# Exploring a minibinder's interface, change by change

The target, a protein annotated as "RNA signal recognition particle 4.5S RNA": MAYVDGFVLPVPKKNLDAYKRMARKAGKVWMEHGALDFKECAGDDLNIPGMLSFPKAMKLKPGETVLFSWITYKSRAHRDKVNKKVMADPRLSEGPNAMPFDPKRMMYGGFKTLVDLNPTRTK

The starting binder, 67 residues with three helices: MKKISEEEYKEDMKELKELYEKQVEKGNEGNAMMLAFIMKILANARGDKEKYKELAEILKKFEEKLN

Computed backbone of the complex, before any changes:
């Protein structure tokens, strides 16, 4: 059963280019260690009246946008294996980096797939 | 991009370390690993080389448990 890690976080718009570069590097590392898919998406159409919104839930500040990202794995066990390798990989946390986001404002968690109308894809 | 302040860094790392230790005590290895990873990213961004090395070693131990 496929497994998904989900991320939702605010990012200052002025940092989007730096965030994109970091995310591309991070995504390559996740895919190299066996992740099935890696997506990084910027918020666009987020204000729907009468609903709790991503900007409100994230307490978005002026000049910020919301990033929505996910990583797909073969199973919970595969996800744990991949994440142990990725989190030990120095490429994600080494070198002259400024952090383009505040990790204390990031939402993160793992999700079991309940419905899959397009079975686990191959590249 | 702006570095976080020294005071903010110290507060963040103290809070994250306390959470990390609680997760280790409870046996919540996945949570502990994620908290250590976040701390490593913060330490690198701050230039705290000694804390970075400590956290890198911790994460290597989690990786070694894969077998």
């Amino acid at each position: 059963m496929a497994y998904v890690d989900g991320f939702v976080l605010p990012v200052p718009k002025k940092n989007l280019d730096a965030y994109k570069r970091m995310a591309r590097k991070a995504g390559k590392v996740w895919m190299e260690h066996g992740a099935l898919d890696f997506k990084e998406c910027a918020g666009d159409d987020l204000n729907i009246p009468g609903m709790l919104s991503f900007p409100k839930a994230m307490k978005l500040k002026p000049g910020e946008t919301v990033l929505f990202s996910w990583i797909t794995y073969k199973s919970r066990a595969h996800r744990d294996k991949v994440n142990k390798k990725v989190m030990a990989d120095p490429r994600l946390s080494e070198g002259p980096n400024a952090m383009p986001f505040d990790p204390k404002r990031m939402m993160y968690g793992g999700f079991k797939t309940l419905v899959d109308l397009n079975p686990t894809r191959t590249k | 991009m702006k570095k976080i302040s020294e005071e903010e860094y110290k507060e963040d790392m103290k809070e994250l370390k306390e959470l990390y230790e609680k997760q280790v005590e409870k046996g919540n290895e996945g949570n502990a690993m994620m908290l250590a990873f976040i701390m490593k990213i913060l330490a690198n961004a701050r230039g705290d080389k000694e804390k970075y090395k400590e956290l890198a070693e911790i994460l290597k131990k989690f990786e070694e448990k894969l077998n």

The site spans a target helix bearing Lys84, Met87 and Ala88 and a loop that includes Ser93, Pro103 and Lys104. Binder helix 2 lies across the middle, flanked by helices 1 and 3. All structures and binding outcomes here are computed, not measured.

Each mutant is built on and compared with the baseline, the best design so far. Residues belong to the binder unless identified as the target's.

## 1. F62Y

Phe62, in helix 3, only grazes target Lys84. Gain, loss or no change from F62Y?

Essentially no change is predicted, and Phe62 stays. Tyrosine is just as peripheral, so its hydroxyl probably has little to offer.

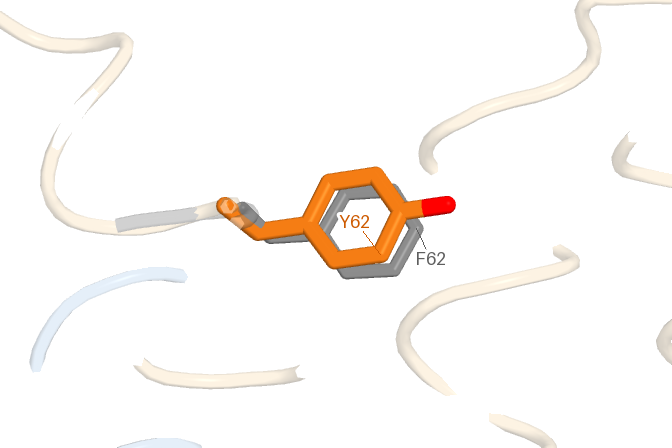
F62Y, with the old side chain gray and the new orange; target residues, blue in other close-ups, are too distant to appear. Only one of the repeated predictions is pictured each time, with dashes for its possible hydrogen bonds; a bond that most other predictions lack is treated as absent in the text.

## 2. L66W

Leu66, near the end of helix 3, rests against target Lys81, Lys84 and Lys85. Would L66W make binding worse or better?

Worse, by prediction, so Leu66 stays. Tryptophan touches only target Lys84, which loses its salt bridge to Glu29. Leucine may fit the lysines' hydrocarbon stems better than a broad ring does.

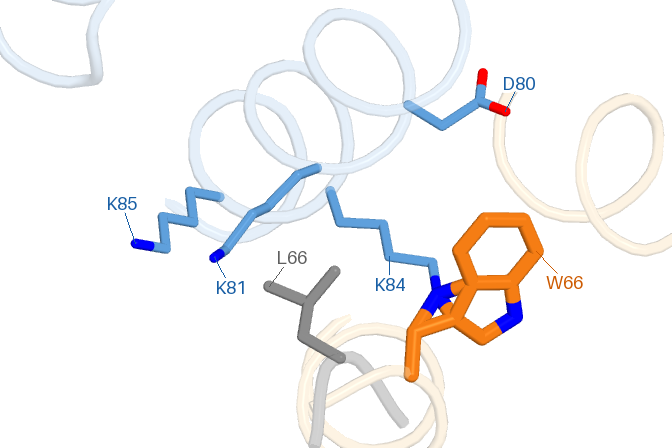
L66W with target Asp80, Lys81, Lys84 and Lys85.

## 3. L19R

Leu19, in helix 1, has no consistent contact with the target. Does L19R affect binding?

It seems to: predicted binding improves greatly, and this becomes the baseline. Arginine lies against target Lys104 and hydrogen-bonds to its backbone, while Met34 gains contact with target Phe7 and Met106. A long hydrogen-bond donor probably anchors helix 1 where leucine cannot.

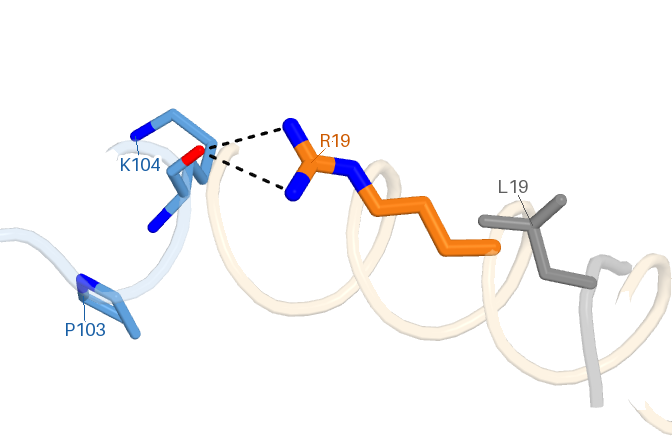
L19R with target Pro103 and Lys104.

## 4. Y52H

Tyr52, in helix 3, touches and hydrogen-bonds to target Ser93. Does Y52H outperform the baseline?

Yes, it is predicted to, and His52 is carried forward. Histidine hydrogen-bonds to both the side chain and backbone of target Ser93, suggesting that the smaller ring positions its polar atoms better.

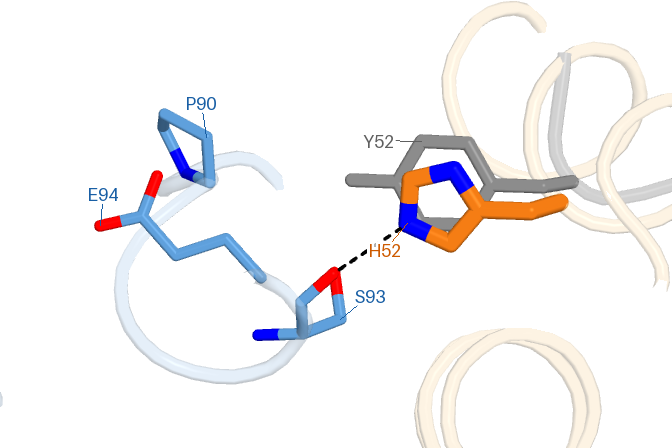
Y52H with target Pro90, Ser93 and Glu94.

## 5. E63Y

Glu63, in helix 3, lies against target Lys84 and Ala88. Might E63Y make a weaker binder?

Yes, a much weaker one in the prediction, so Glu63 stays. Tyrosine loses target Ala88, and Lys40 loses its hydrogen bond to the backbone of target Met87. The binder may be shifting along the site.

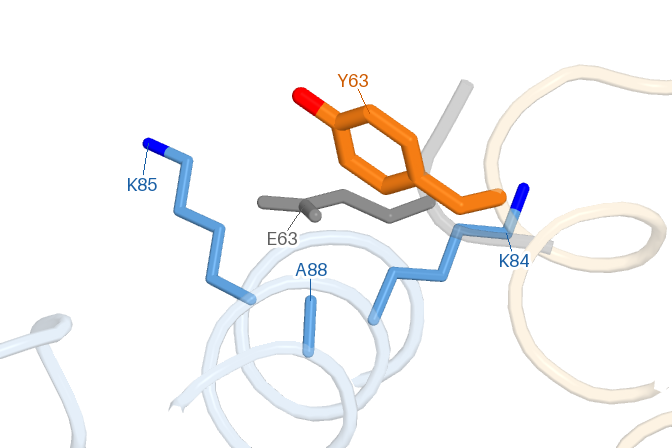
E63Y with target Lys84, Lys85 and Ala88.

## 6. R19D/M33W/L66Y

Arg19 holds the backbone of target Lys104, Met33 in helix 2 meets target Asn83, Lys84 and Met87, and Leu66 covers the target helix's lysines. Does R19D/M33W/L66Y bind less or more avidly than the baseline?

Far less avidly, by prediction, and it is dropped. No reliable bound arrangement emerges. Losing arginine's hydrogen bond or adding bulky rings could each be responsible.

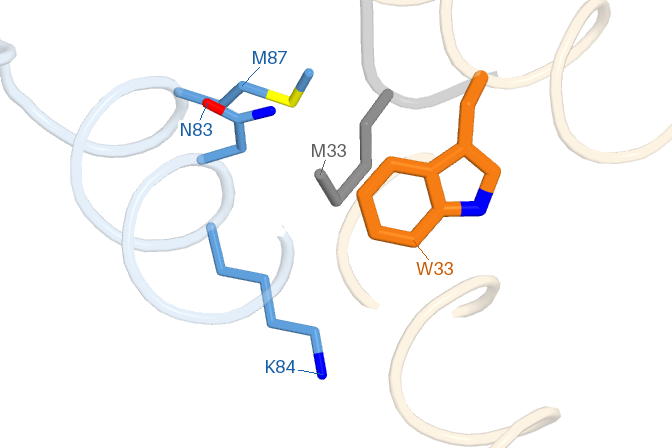
M33W with target Asn83, Lys84 and Met87.

## 7. L16P/K40R/L66K

Leu16 in helix 1 touches target Pro103, Lys40 in helix 2 bonds to the backbone of target Met87, and Leu66 meets the target lysines. Gain, loss or no change from L16P/K40R/L66K?

A large predicted loss, so the baseline stands. The binder cannot be placed with confidence. Proline may disrupt helix 1, and Lys66 would face like charges, but neither effect is isolated.

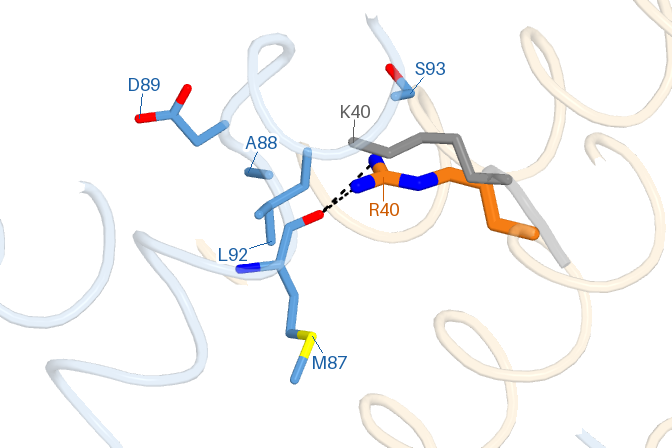
K40R with target Met87, Leu92 and Ser93.

## 8. M1V/M33L/N44L

Met1, in the opening loop, touches target Asn15, Ala98 and Pro100, and Met33 meets the target helix. Asn44, in helix 2, hydrogen-bonds to target Gly95 and Asn97. Would M1V/M33L/N44L make binding worse or better?

Much worse, as modelled, and it is discarded. Val1 and Leu33 keep their predecessors' partners, whereas Leu44 loses both hydrogen bonds. A bulky nonpolar group may suit this loop poorly, though the other changes could contribute.

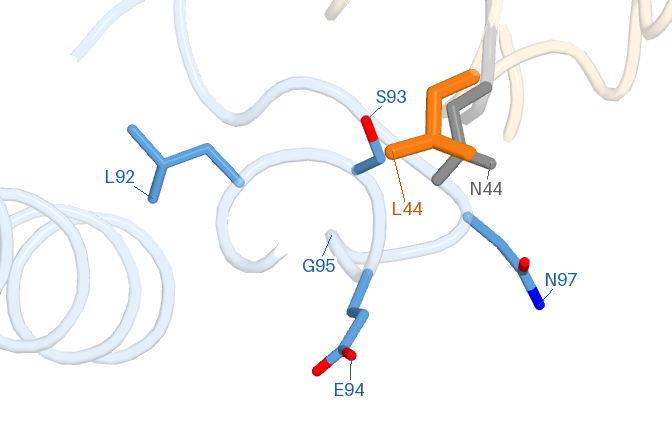
N44L with target Ser93, Glu94, Gly95 and Asn97.

## 9. G30S/I38L/F62Y

In helix 2, Gly30 has no lasting partner and Ile38 touches target Pro103 and Met106. Phe62 grazes target Lys84. Does G30S/I38L/F62Y affect binding?

It seems to: predicted binding improves, and all three changes enter the baseline. Ser30 hydrogen-bonds to target Arg79, Leu38 additionally reaches target Phe101, and Tyr62 remains peripheral. Since F62Y alone is about neutral, the gain probably comes from one or both of the others.

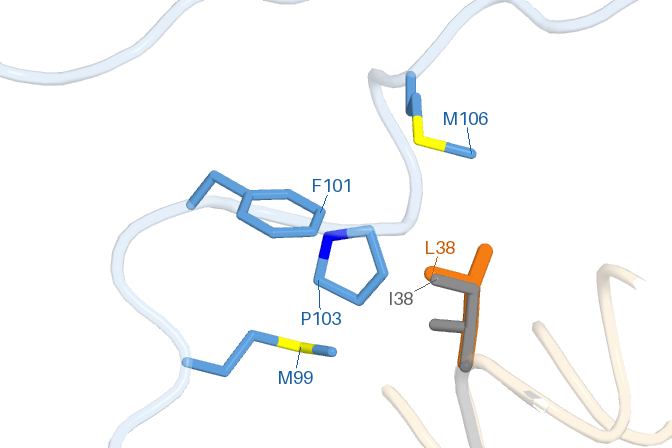
I38L with target Met99, Phe101, Pro103 and Met106.

## 10. M33L

Met33 sits against target Asn83, Lys84 and Met87. Is it fair to say that M33L outperforms the baseline?

No, predicted performance is on par, and Met33 stays. Leucine keeps the same partners, so a similarly sized aliphatic chain apparently suffices.

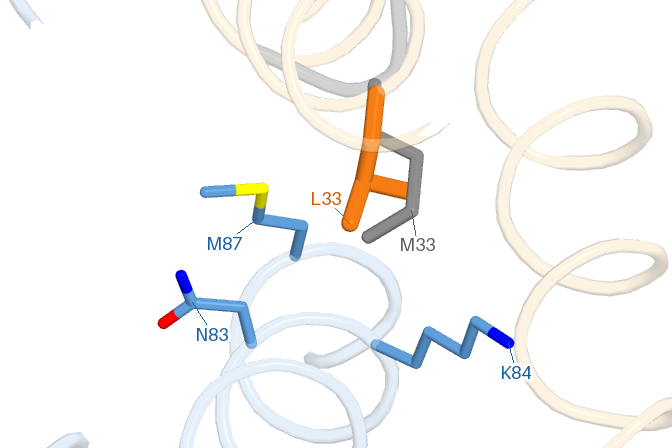
M33L with target Asn83, Lys84 and Met87.

## 11. N44A

Asn44 touches target Ser93 and Glu94 and bonds to the backbone of target Gly95. Might N44A weaken binding?

Not weaker, just about equivalent in the prediction, and Asn44 stays. Alanine retains only target Ser93. The hydrogen bond thus looks dispensable, and any harm from leucine here may reflect its bulk.

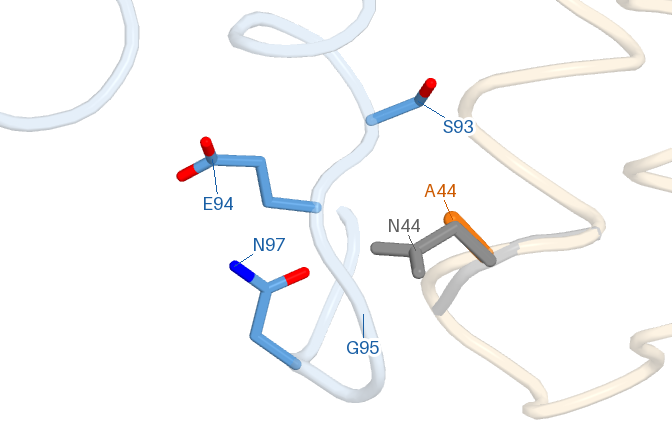
N44A with target Ser93, Glu94, Gly95 and Asn97.

## 12. S30G/M33F/M34F

Ser30 bonds to target Arg79, Met33 meets the target helix, and neighbouring Met34 nestles among target Phe7, Met87, Met106 and Tyr108. Does S30G/M33F/M34F bind less or more avidly?

Far less avidly, as computed, so the baseline holds. Gly30 loses the hydrogen bond and Phe33 loses target Asn83, while Phe34 keeps its partners. The missing bond, rigid rings replacing flexible chains, or both may explain the drop.

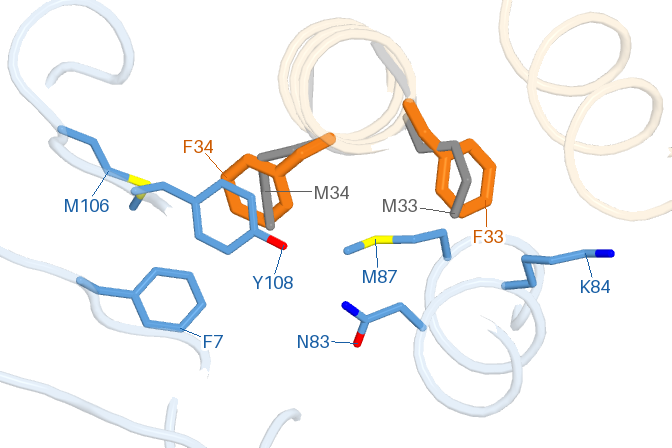
M33F/M34F with target Phe7, Asn83, Lys84, Met87, Met106 and Tyr108.

## 13. E15Q/E29A/K65T

Glu15 in helix 1 touches target Lys104. Glu29 in helix 2 forms a salt bridge with target Lys84, which Lys65 in helix 3 brushes. Gain, loss or no change from E15Q/E29A/K65T?

No appreciable change is predicted, and none is adopted. Gln15 keeps its contact, while Ala29 and Thr65 have no steady partner. The salt bridge seems to add little, as is common near solvent.

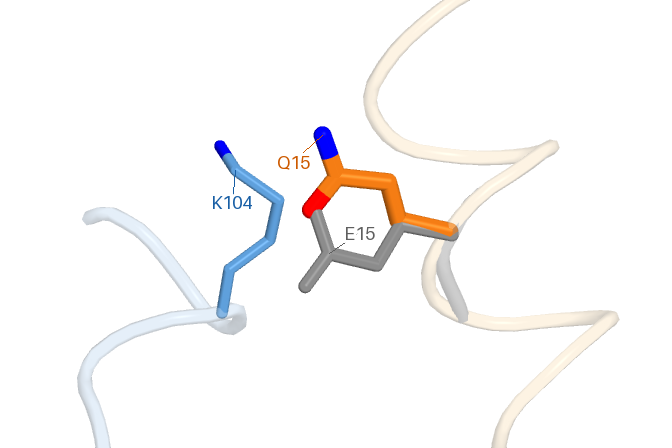
E15Q with target Lys104.

## 14. D12E/E29V/N31T

Asp12, in helix 1, pairs with target Lys104 near the like-charged target Asp102. In helix 2, Glu29 pairs with target Lys84 and Asn31 skims target Tyr108. Would D12E/E29V/N31T make binding worse or better?

Worse, by prediction, and it is set aside. Glu12 keeps both charge interactions and adds packing against target Pro103 and Lys104, while Val29 and Thr31 lose contact. Given the previous mutant, the contacts explain little; these two beta-branched residues may destabilize helix 2.

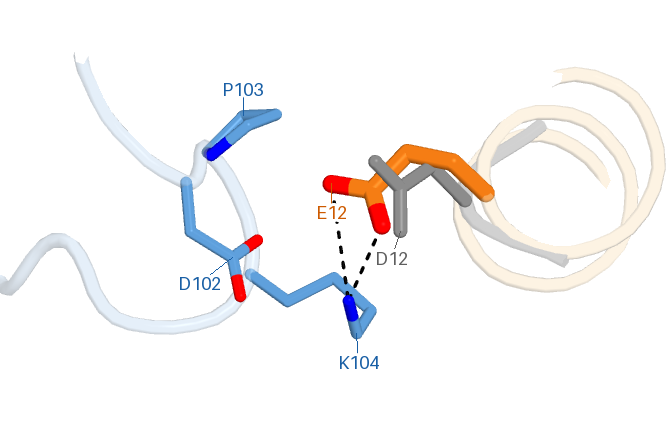
D12E with target Asp102, Pro103 and Lys104.

## 15. L16M/M33T/K60M

Leu16 touches target Pro103, Met33 spans target Asn83, Lys84 and Met87, and Lys60 in helix 3 scarcely reaches target Ala88. Does L16M/M33T/K60M affect binding?

It seems to: predicted binding weakens, so the baseline remains. Met16 and Met60 preserve the old contacts, but Thr33 reaches only target Met87. Short, polar threonine is the likeliest cause, though it is not tested alone.

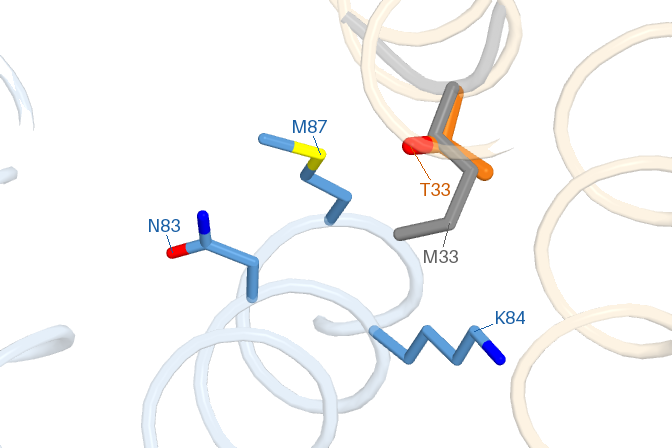
M33T with target Asn83, Lys84 and Met87.

## 16. E63V

Glu63 now lies along target Lys84, Lys85 and Ala88. Does E63V outperform the baseline?

No, it is predicted to underperform, and Glu63 stays. Valine touches only target Lys84. As with tyrosine, Lys40 loses its bond to target Met87 and Phe37 loses target Trp30, suggesting that glutamate's flexible, charged chain helps seat the wider interface.

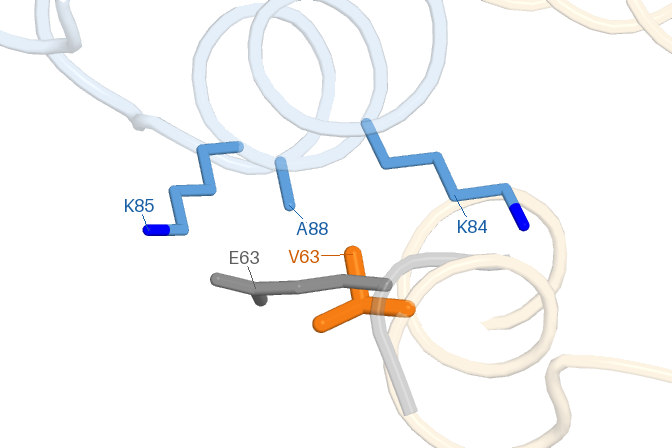
E63V with target Lys84, Lys85 and Ala88.

## 17. R19E/A45Q/L66H

Arg19 bonds to target Lys104, Ala45 in helix 2 touches target Ala98, and Leu66 covers the target helix's lysines. Might R19E/A45Q/L66H make a weaker binder?

Yes, far weaker as modelled, and it is not kept. Glu19 and His66 lose steady contact, while Gln45 meets target Met99 instead. Releasing both flanking anchors is a plausible cause.

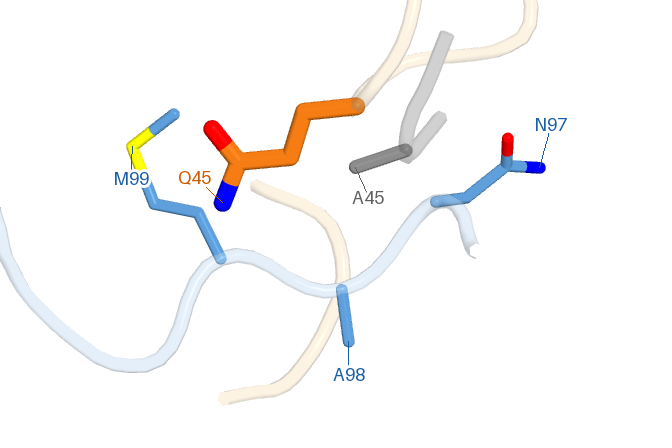
A45Q with target Asn97, Ala98 and Met99.

## What does this target want from a binder?

The best design carries L19R/G30S/I38L/Y52H/F62Y and is predicted to bind far better than the start.

Its sequence: MKKISEEEYKEDMKELKERYEKQVEKGNESNAMMLAFLMKILANARGDKEKHKELAEILKKYEEKLN

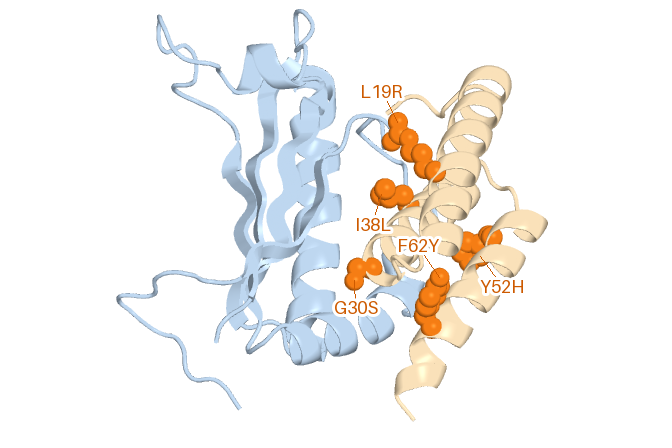
The final complex, with the target pale blue, the binder pale orange and side chains that differ from the start as orange spheres.

The predictions favor a hydrophobic centre on helix 2, where Met34, Phe37, Leu38 and Ile41 cover the patch around target Met87, Met99 and Met106. Position 33 suits methionine or leucine. Around this centre, they favor hydrogen bonds from Arg19 to the backbone of target Lys104, from His52 to target Ser93, and possibly from Ser30 to target Arg79. Along the target's lysine-rich helix, Glu63 and Leu66 fare better than every replacement tried.

Position 62 accepts phenylalanine or tyrosine, position 44 tolerates alanine, and the Glu29 salt bridge appears optional. The predictions disfavor tyrosine or valine at 63 and tryptophan at 66. Less certainly, because the changes come in groups, they also argue against acids at 19, rings at 33 or 34, threonine at 33, leucine at 44 and proline within helix 1.